Our starting design is a nanobody of 118 residues, modelled with its three CDR loops and part of its framework against a WSC domain-containing protein from Owenia fusiformis.

The target: MIPTPICLAIVFYLGCFKDRAHVAGARDMDGLGLPHGFQHQEMTIEICTNYCRTRGFKYAGVQWAYSCYCADKFGKYGNAAESACKMACKGNPNQDCGGDERNGIFLVR

The starting nanobody: QVKLEESGGGLVQAGGSLRLSCAASGRISSNYVIGWFRQTPGKERELVAAILWSGDITHYADSVKGRFTISRDNAKSTVYLQMNSLKPEDTAVYYCAAYLVLSTHKYWGPGTQVTVSS

Predicted structure:
């Protein structure tokens, strides 16, 4: 028998959250250990959330139109206004990919 | 369009309980999330709890885990927030929101005030 595991991504938005991009070790979501996260010039919410989910993280955060951060916790700097997370995703102008030092955070399971 | 209306808010003493209801009408499908958010004056709205319409997937803010429970009744198209062991810092306007998975755009209810006195 050849198993064909199909894992449906469960993704939903949790809010806009502050980040600190310019101090080493200060990222709100630092599970990847990458100072500028995973970057993709055609970033979409699907790309970021799938990236984090397949690596076993609980949360995905989009930032700055093309950056993606993964973590199992978030929120150390608190919520931000939703207007601060309205930067259009590079790969889909109808999606919001966070903002300057602002993570749009999704639950991924 | 989705239309939401909250009820069940009010004044309660610390340690007490309230149950909020969010009645949903319009087109709600299996790929919607219903969330409870709260806001105090001068602060941003924050997610309290969310539930996927079609399933048992839930999420809670750390500040309410173990005290609040989100649930749904599909027959009544209603989502509930059971709030137990209430604290003065739970005082806020509570908003119900509906949104598609992957979307950041929300349909909001008008809100209901919860006040927890010492």
């Amino acid at each position: 028998m050849i198993p064909t595991p199909i894992c449906l991504a469960i993704v939903f938005y949790l809010g806009c959250f502050k980040d600190r991009a310019h101090v080493a070790g200060a990222r709100d979501m630092d599970g990847l250990g990458l100072p500028h996260g995973f970057q993709h010039q055609e970033m979409t919410i699907e790309i970021c959330t799938n990236y984090c989910r397949t690596r076993g993280f609980k949360y995905a955060g989009v930032q700055w139109a093309y950056s993606c951060y993964c973590a199992d916790k978030f929120g150390k700097y608190g919520n931000a206004a939703e207007s601060a997370c309205k930067m259009a995703c590079k790969g889909n102008p109808n999606q919001d990919c966070g903002g300057d030092e602002r993570n749009g955070i999704f639950l991924v399971r | 369009q989705v239309k939401l209306e909250e009820s069940g808010g009010g004044l309660v003493q610390a340690g007490g309980s309230l149950r909020l209801s969010c009645a949903a009408s319009g087109r709600i499908s299996s790929n919607y999330v219903i969330g409870w958010f709260r806001q105090t004056p001068g602060k941003e709205r924050e997610l309290v709890a969310a539930i996927l319409w079609s399933g048992d997937i839930t999420h809670y803010a750390d500040s309410v885990k173990g005290r609040f429970t989100i649930s749904r009744d599909n027959a009544k198209s209603t989502v509930y927030l059971q709030m137990n062991s209430l604290k003065p810092e739970d005082t806020a306007v509570y908003y119900c929101a509906a949104y598609l998975v992957l979307s950041t755009h929300k349909y909001w209810g008008p809100g209901t005030q919860v006040t927890v006195s010492s």

All the structures and binding effects here come from computer prediction, and none from laboratory measurement. Numbering runs sequentially along each chain.

The nanobody sits over a largely hydrophobic target strand, I10 to L14. Binder V33, A50 and H59 gather around target F12, while binder Y99, T104 and K106, all in CDR3, surround target Y13. This design is our first baseline, the best design so far, from which each variant is made and against which it is judged.

We begin with H59I, in CDR2, where the histidine rests against target F12, L14 and Y59. The mutation is predicted to be damaging. No reliable binding arrangement emerges, perhaps because a branched isoleucine cannot stand in for a flat ring among these side chains.

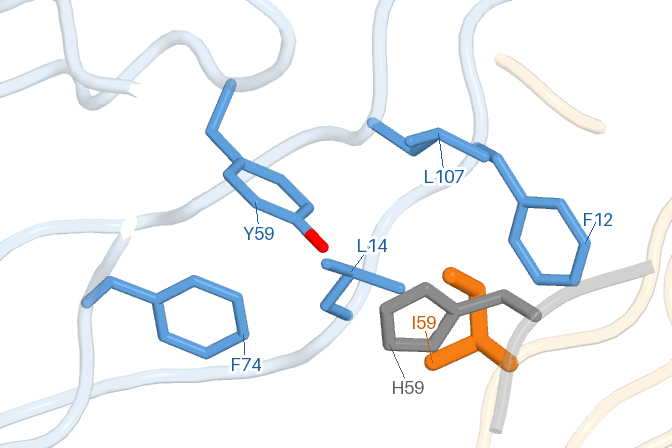
H59I is shown near target F12, L14 and Y59, with the old side chain gray, the new one orange and target residues blue. Dashes in these pictures mark polar contacts in a single prediction; the text goes by what most predictions agree on, which may be fewer bonds.

Now take Y99M, V101Y and L102S together in CDR3. Y99 lies against target Y13 and hydrogen bonds to its backbone, V101 grazes target V11, and L102 contacts target V11 and E46. This variant is predicted to be severely damaging, and its placement becomes uncertain. Losing both an aromatic ring and a hydrophobic leucine could explain that, though the bulk added at 101 may also matter.

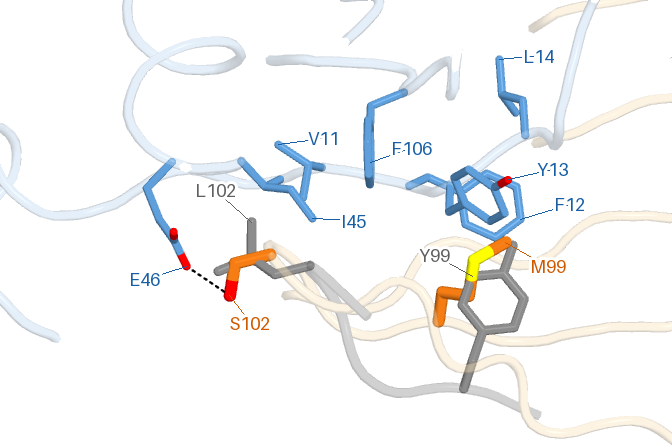
L102S and Y99M are shown with target V11, Y13 and E46.

Back in CDR2, I57T replaces an isoleucine that leans on target I10. It is predicted to be tolerated, with no real change, so we keep the baseline. The threonine touches target F12 instead, while binder L52 reaches target A9 and binder L102 reaches target I45. This edge of the interface seems able to adjust around a smaller side chain.

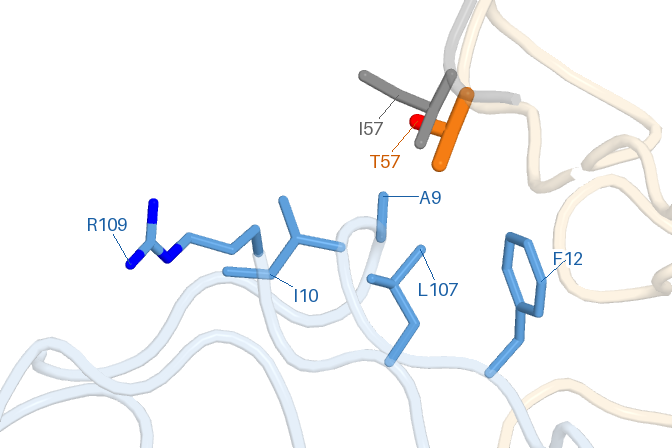
I57T is shown beside target A9, I10 and F12.

The next variant combines Y99F, S103D and T104G. All three original residues meet target Y13, S103 only lightly, and T104 also hydrogen bonds to target D96. The combination is predicted to be highly damaging, and no convincing complex forms. Glycine removes the threonine's side chain and aspartate brings negative charge toward target D96, but we cannot separate these possible causes from the loss of the tyrosine hydroxyl.

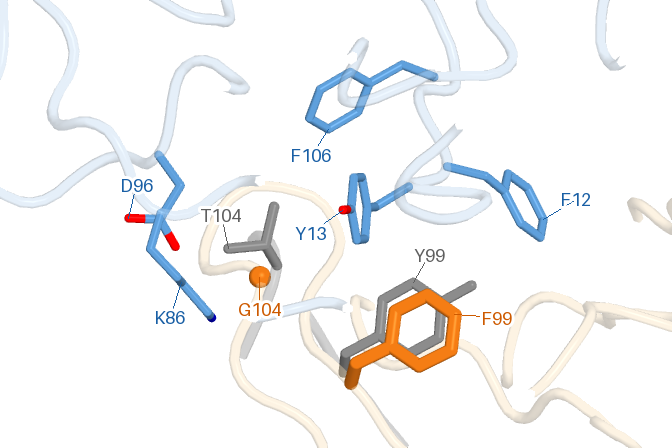
T104G and Y99F are shown with target Y13, K86 and D96.

What about Y99L, L102F and T104A? These replace, respectively, the side chains on target Y13, on V11 and E46, and on Y13 and D96. The result is predicted to be severely damaging, with no dependable fit. The lost ring, the larger residue at 102 and the missing threonine hydroxyl could each contribute.

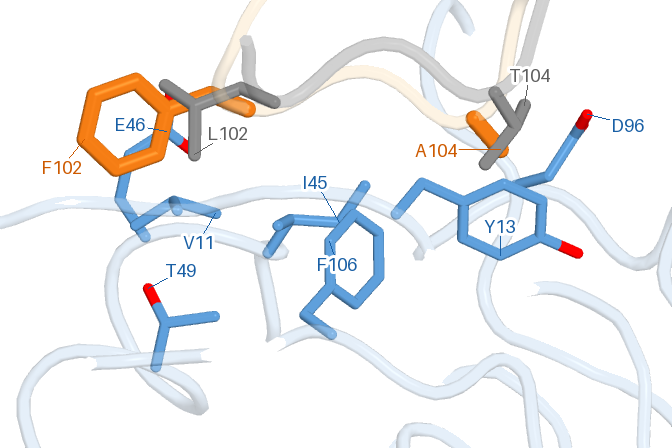
L102F and T104A are shown among target V11, Y13, E46 and D96.

T104D changes only the threonine that touches target Y13 and hydrogen bonds to target D96. On its own, it is predicted to be damaging. The nanobody's position is no longer well defined, and the likely reason is that a hydrogen bond donor has become a negative charge facing another aspartate.

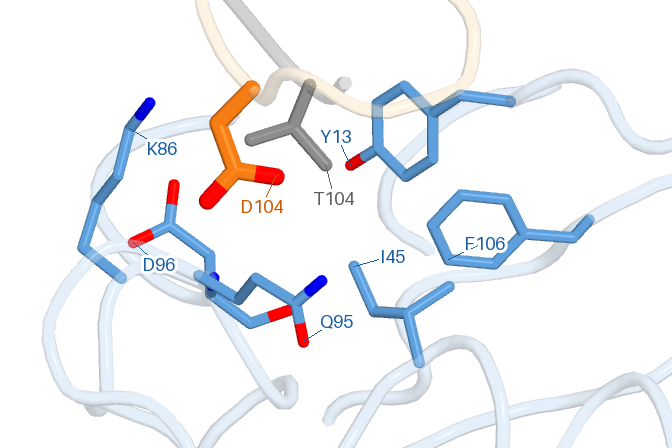
T104D, laid onto the baseline's pose, is shown near target Y13, K86 and D96.

Two residues along, K106R replaces a lysine lying against target Y13. This mutation is predicted to be strongly advantageous, and it enters the baseline. The arginine keeps that contact and adds packing and a salt bridge with target E82, while binder T104 now touches target F106. Arginine's longer reach and broad charged tip probably let it span the ring and the acid together.

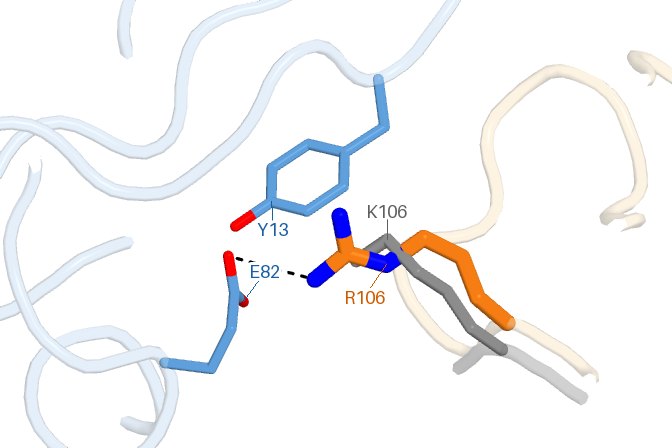
K106R is shown with target Y13 and E82.

With R106 in place, we turn to V33L in CDR1, where the valine sits against target F12. The substitution is predicted to be severely damaging, leaving no trustworthy docking arrangement. Both residues are hydrophobic, so shape is the likely problem: the longer leucine may have no room beside that ring.

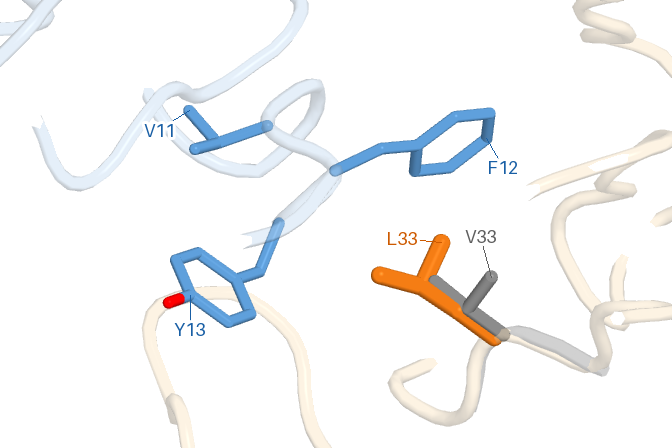
V33L is shown next to target V11, F12 and Y13.

Next come A50P, H59S and L102G. In this baseline, A50 touches target F12, H59 meets target L14, Y59 and L107, and L102 contacts target V11 and E46, with a backbone hydrogen bond to V11. Together they are predicted to be highly damaging, and the complex becomes uncertain. Substantial packing surface is removed, and proline may distort the backbone, but no single mutation can be blamed.

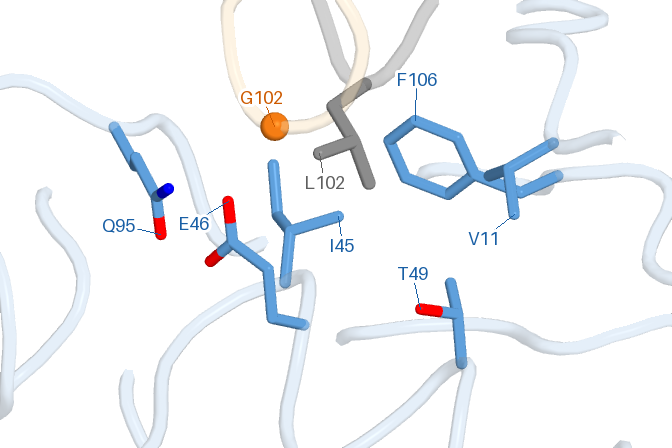
L102G is shown with target V11, I45 and E46.

Y99W exchanges the tyrosine that lies on target Y13 and bonds to its backbone. Tryptophan is predicted to be advantageous, and we carry it forward alongside R106. It preserves both interactions. Binder V101 gains packing on target F12 and a backbone hydrogen bond with target Y13, and binder H59 reaches target F74. In exchange, binder L102 loses its backbone bond to target V11, and binder T104 and R106 stop packing against target F106 and E82, respectively. The larger ring may seat CDR3 more favorably along the strand.

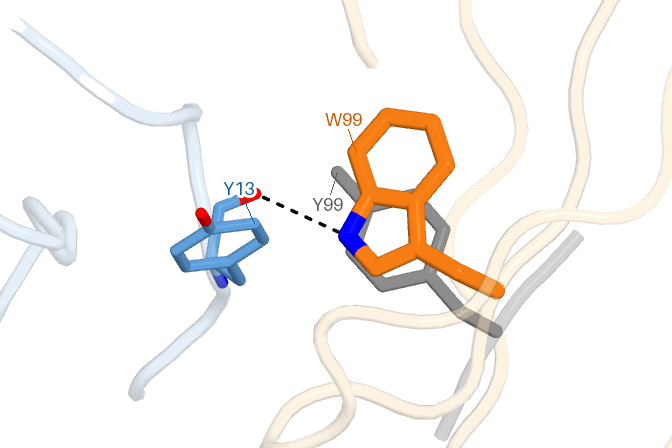
Y99W is shown against target Y13.

Now consider L52S, S54G and V101A. L52 covers target I10 and F12, S54 has no lasting contact, and V101 holds target F12 and the backbone of Y13. The trio is predicted to be tolerated, without a gain, and the baseline stands. S52 only brushes target A9 and F12, and G54 target L8, but A101 keeps the valine's interactions. Binder L102 picks up target I45, while binder K65 approaches the like charge of target K58, so small gains and losses may cancel.

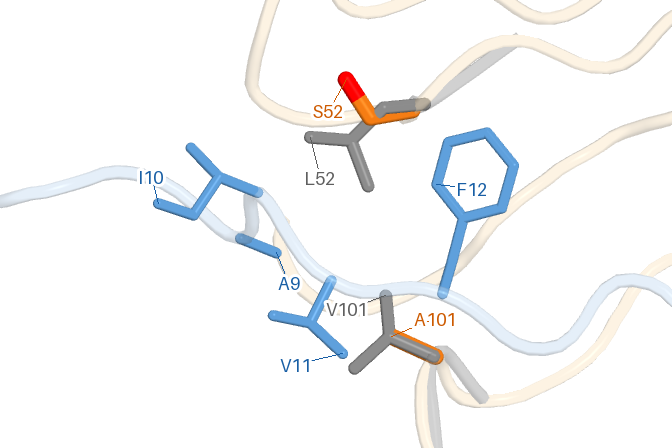
V101A and L52S are shown along target A9, I10, V11 and F12.

V101A alone isolates that valine, with its contacts to target F12 and Y13. The effect is predicted to be neutral, and valine stays. Alanine again makes both contacts, suggesting that a small side chain suffices where the hydrogen bond comes from the backbone.

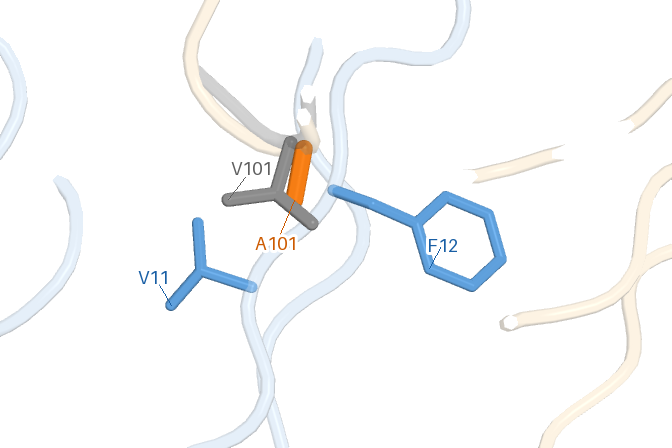
V101A is shown beside target V11 and F12.

G55S alters a CDR2 glycine that has no consistent partner on the target. It is predicted to be tolerated, leaving the baseline as it is. The serine finds no partner either, which probably explains the indifference, although binder L102 loses touch with target F106.

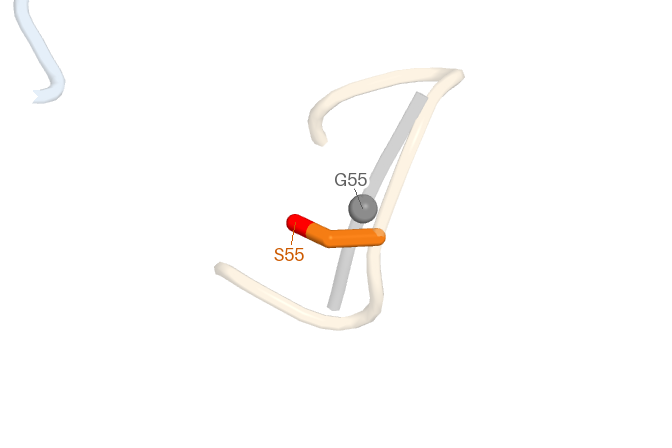
G55S is shown with no target residue near enough to draw.

L52G removes the side chain covering target I10 and F12. This one is predicted to be damaging. Glycine scarcely reaches F12, binder H59 and V101 come away from that ring, and V101 loses its backbone bond to target Y13, although binder R106 gains a bond to that backbone. Since serine was tolerated here in combination, glycine's flexibility may matter as much as the lost bulk.

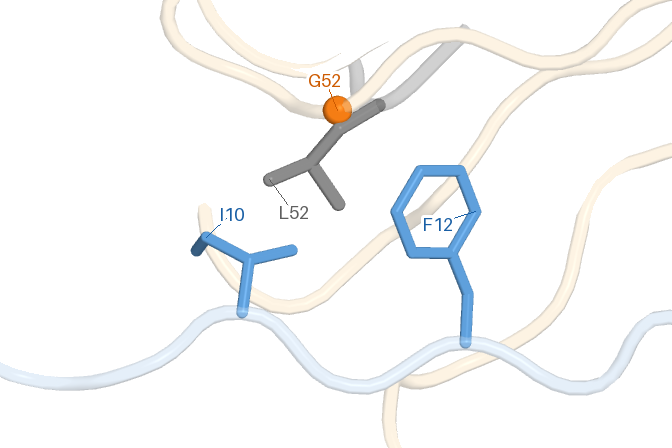
L52G is shown with target I10 and F12.

V101I, L102Y and S103L enlarge consecutive CDR3 residues. V101 engages target F12 and Y13, L102 lies on target V11, E46 and F106, and S103 skims target Y13. The variant is predicted to be damaging. I101 shifts to target V11 and loses the backbone bond to Y13. Y102 bonds to the backbone of target V11 and contacts V11, I45 and E46, while L103 stays peripheral. Binder T104 loses its hydrogen bond to target K86 and its packing on D96, so the added bulk seems to displace the loop.

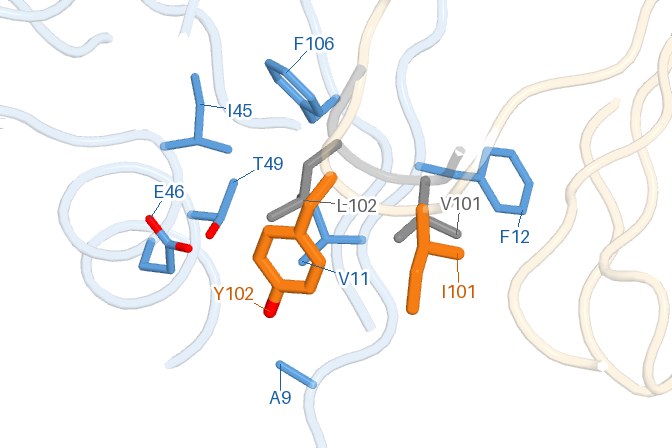
L102Y and V101I are shown among target V11, F12, I45 and E46.

Another variant brings together Y32W, G55S and I57V. Of the original residues, only I57 has steady contacts, with target I10 and F12. The set is predicted to be advantageous, and all three join the baseline. V57 keeps target I10, while W32 and S55 make no lasting contact, so the contacts do not explain the gain. G55S was neutral alone, but its role in combination is unknown.

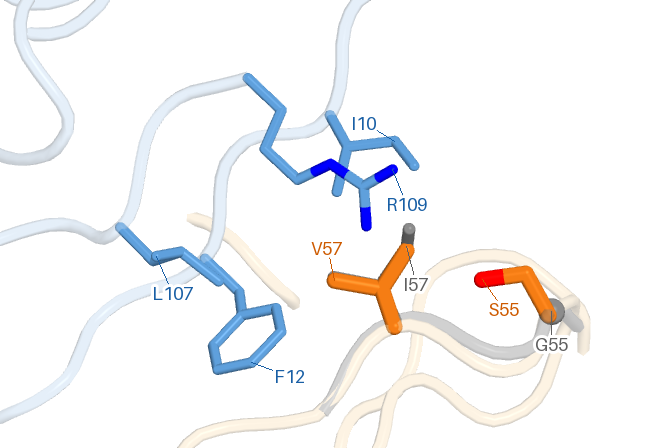
I57V and G55S are shown near target I10 and F12.

On that baseline, L102G removes the leucine resting on target V11 and F106. The mutation is predicted to be severely damaging. Glycine makes a backbone bond to target V11, and binder V101 and T104 take up contacts with target V11 and F106, respectively. But binder L52 and V101 leave target F12, and V101 loses its backbone bond to target Y13. The leucine probably anchors the loop in a position that supports its neighbors.

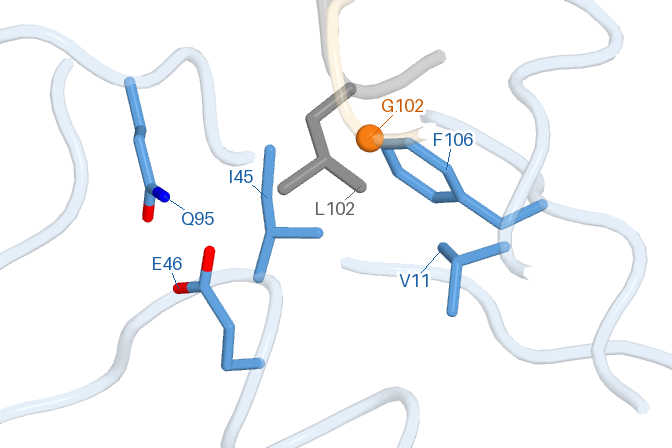
L102G is shown with target V11, E46 and F106.

The best design overall therefore carries Y32W, G55S, I57V, Y99W and K106R. Together these are predicted to be strongly advantageous over the start, and the interface is modelled with confidence.

Its sequence: QVKLEESGGGLVQAGGSLRLSCAASGRISSNWVIGWFRQTPGKERELVAAILWSSDVTHYADSVKGRFTISRDNAKSTVYLQMNSLKPEDTAVYYCAAWLVLSTHRYWGPGTQVTVSS

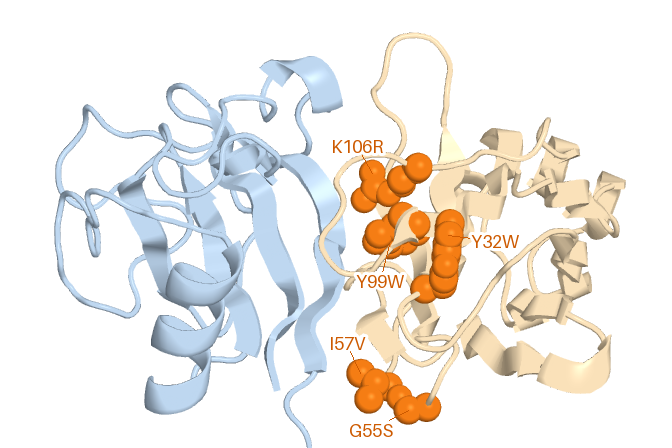
The whole final complex is shown with the target pale blue, the binder pale orange and the side chains that differ from the start as orange spheres.

So what does this target want from a binder? The predictions favor a close fit along its strand from I10 to L14. In CDR3, that means tryptophan at 99 on target Y13, leucine at 102 on target V11 and F106, threonine at 104 hydrogen bonding to target K86 and D96, and arginine at 106 pairing with target E82. Valine or alanine at 101 lets the backbone bond to target Y13. Around target F12, they favor a compact valine at binder position 33 and histidine at 59, accompanied by A50 and L52, while 57 accepts isoleucine, threonine or valine.

The same predictions argue against glycine at binder positions 52 and 102, leucine at 33, isoleucine at 59 and aspartate at 104, and against changing several CDR3 contact residues at once. They favor keeping the chemistry of the central contacts while refining their size and reach.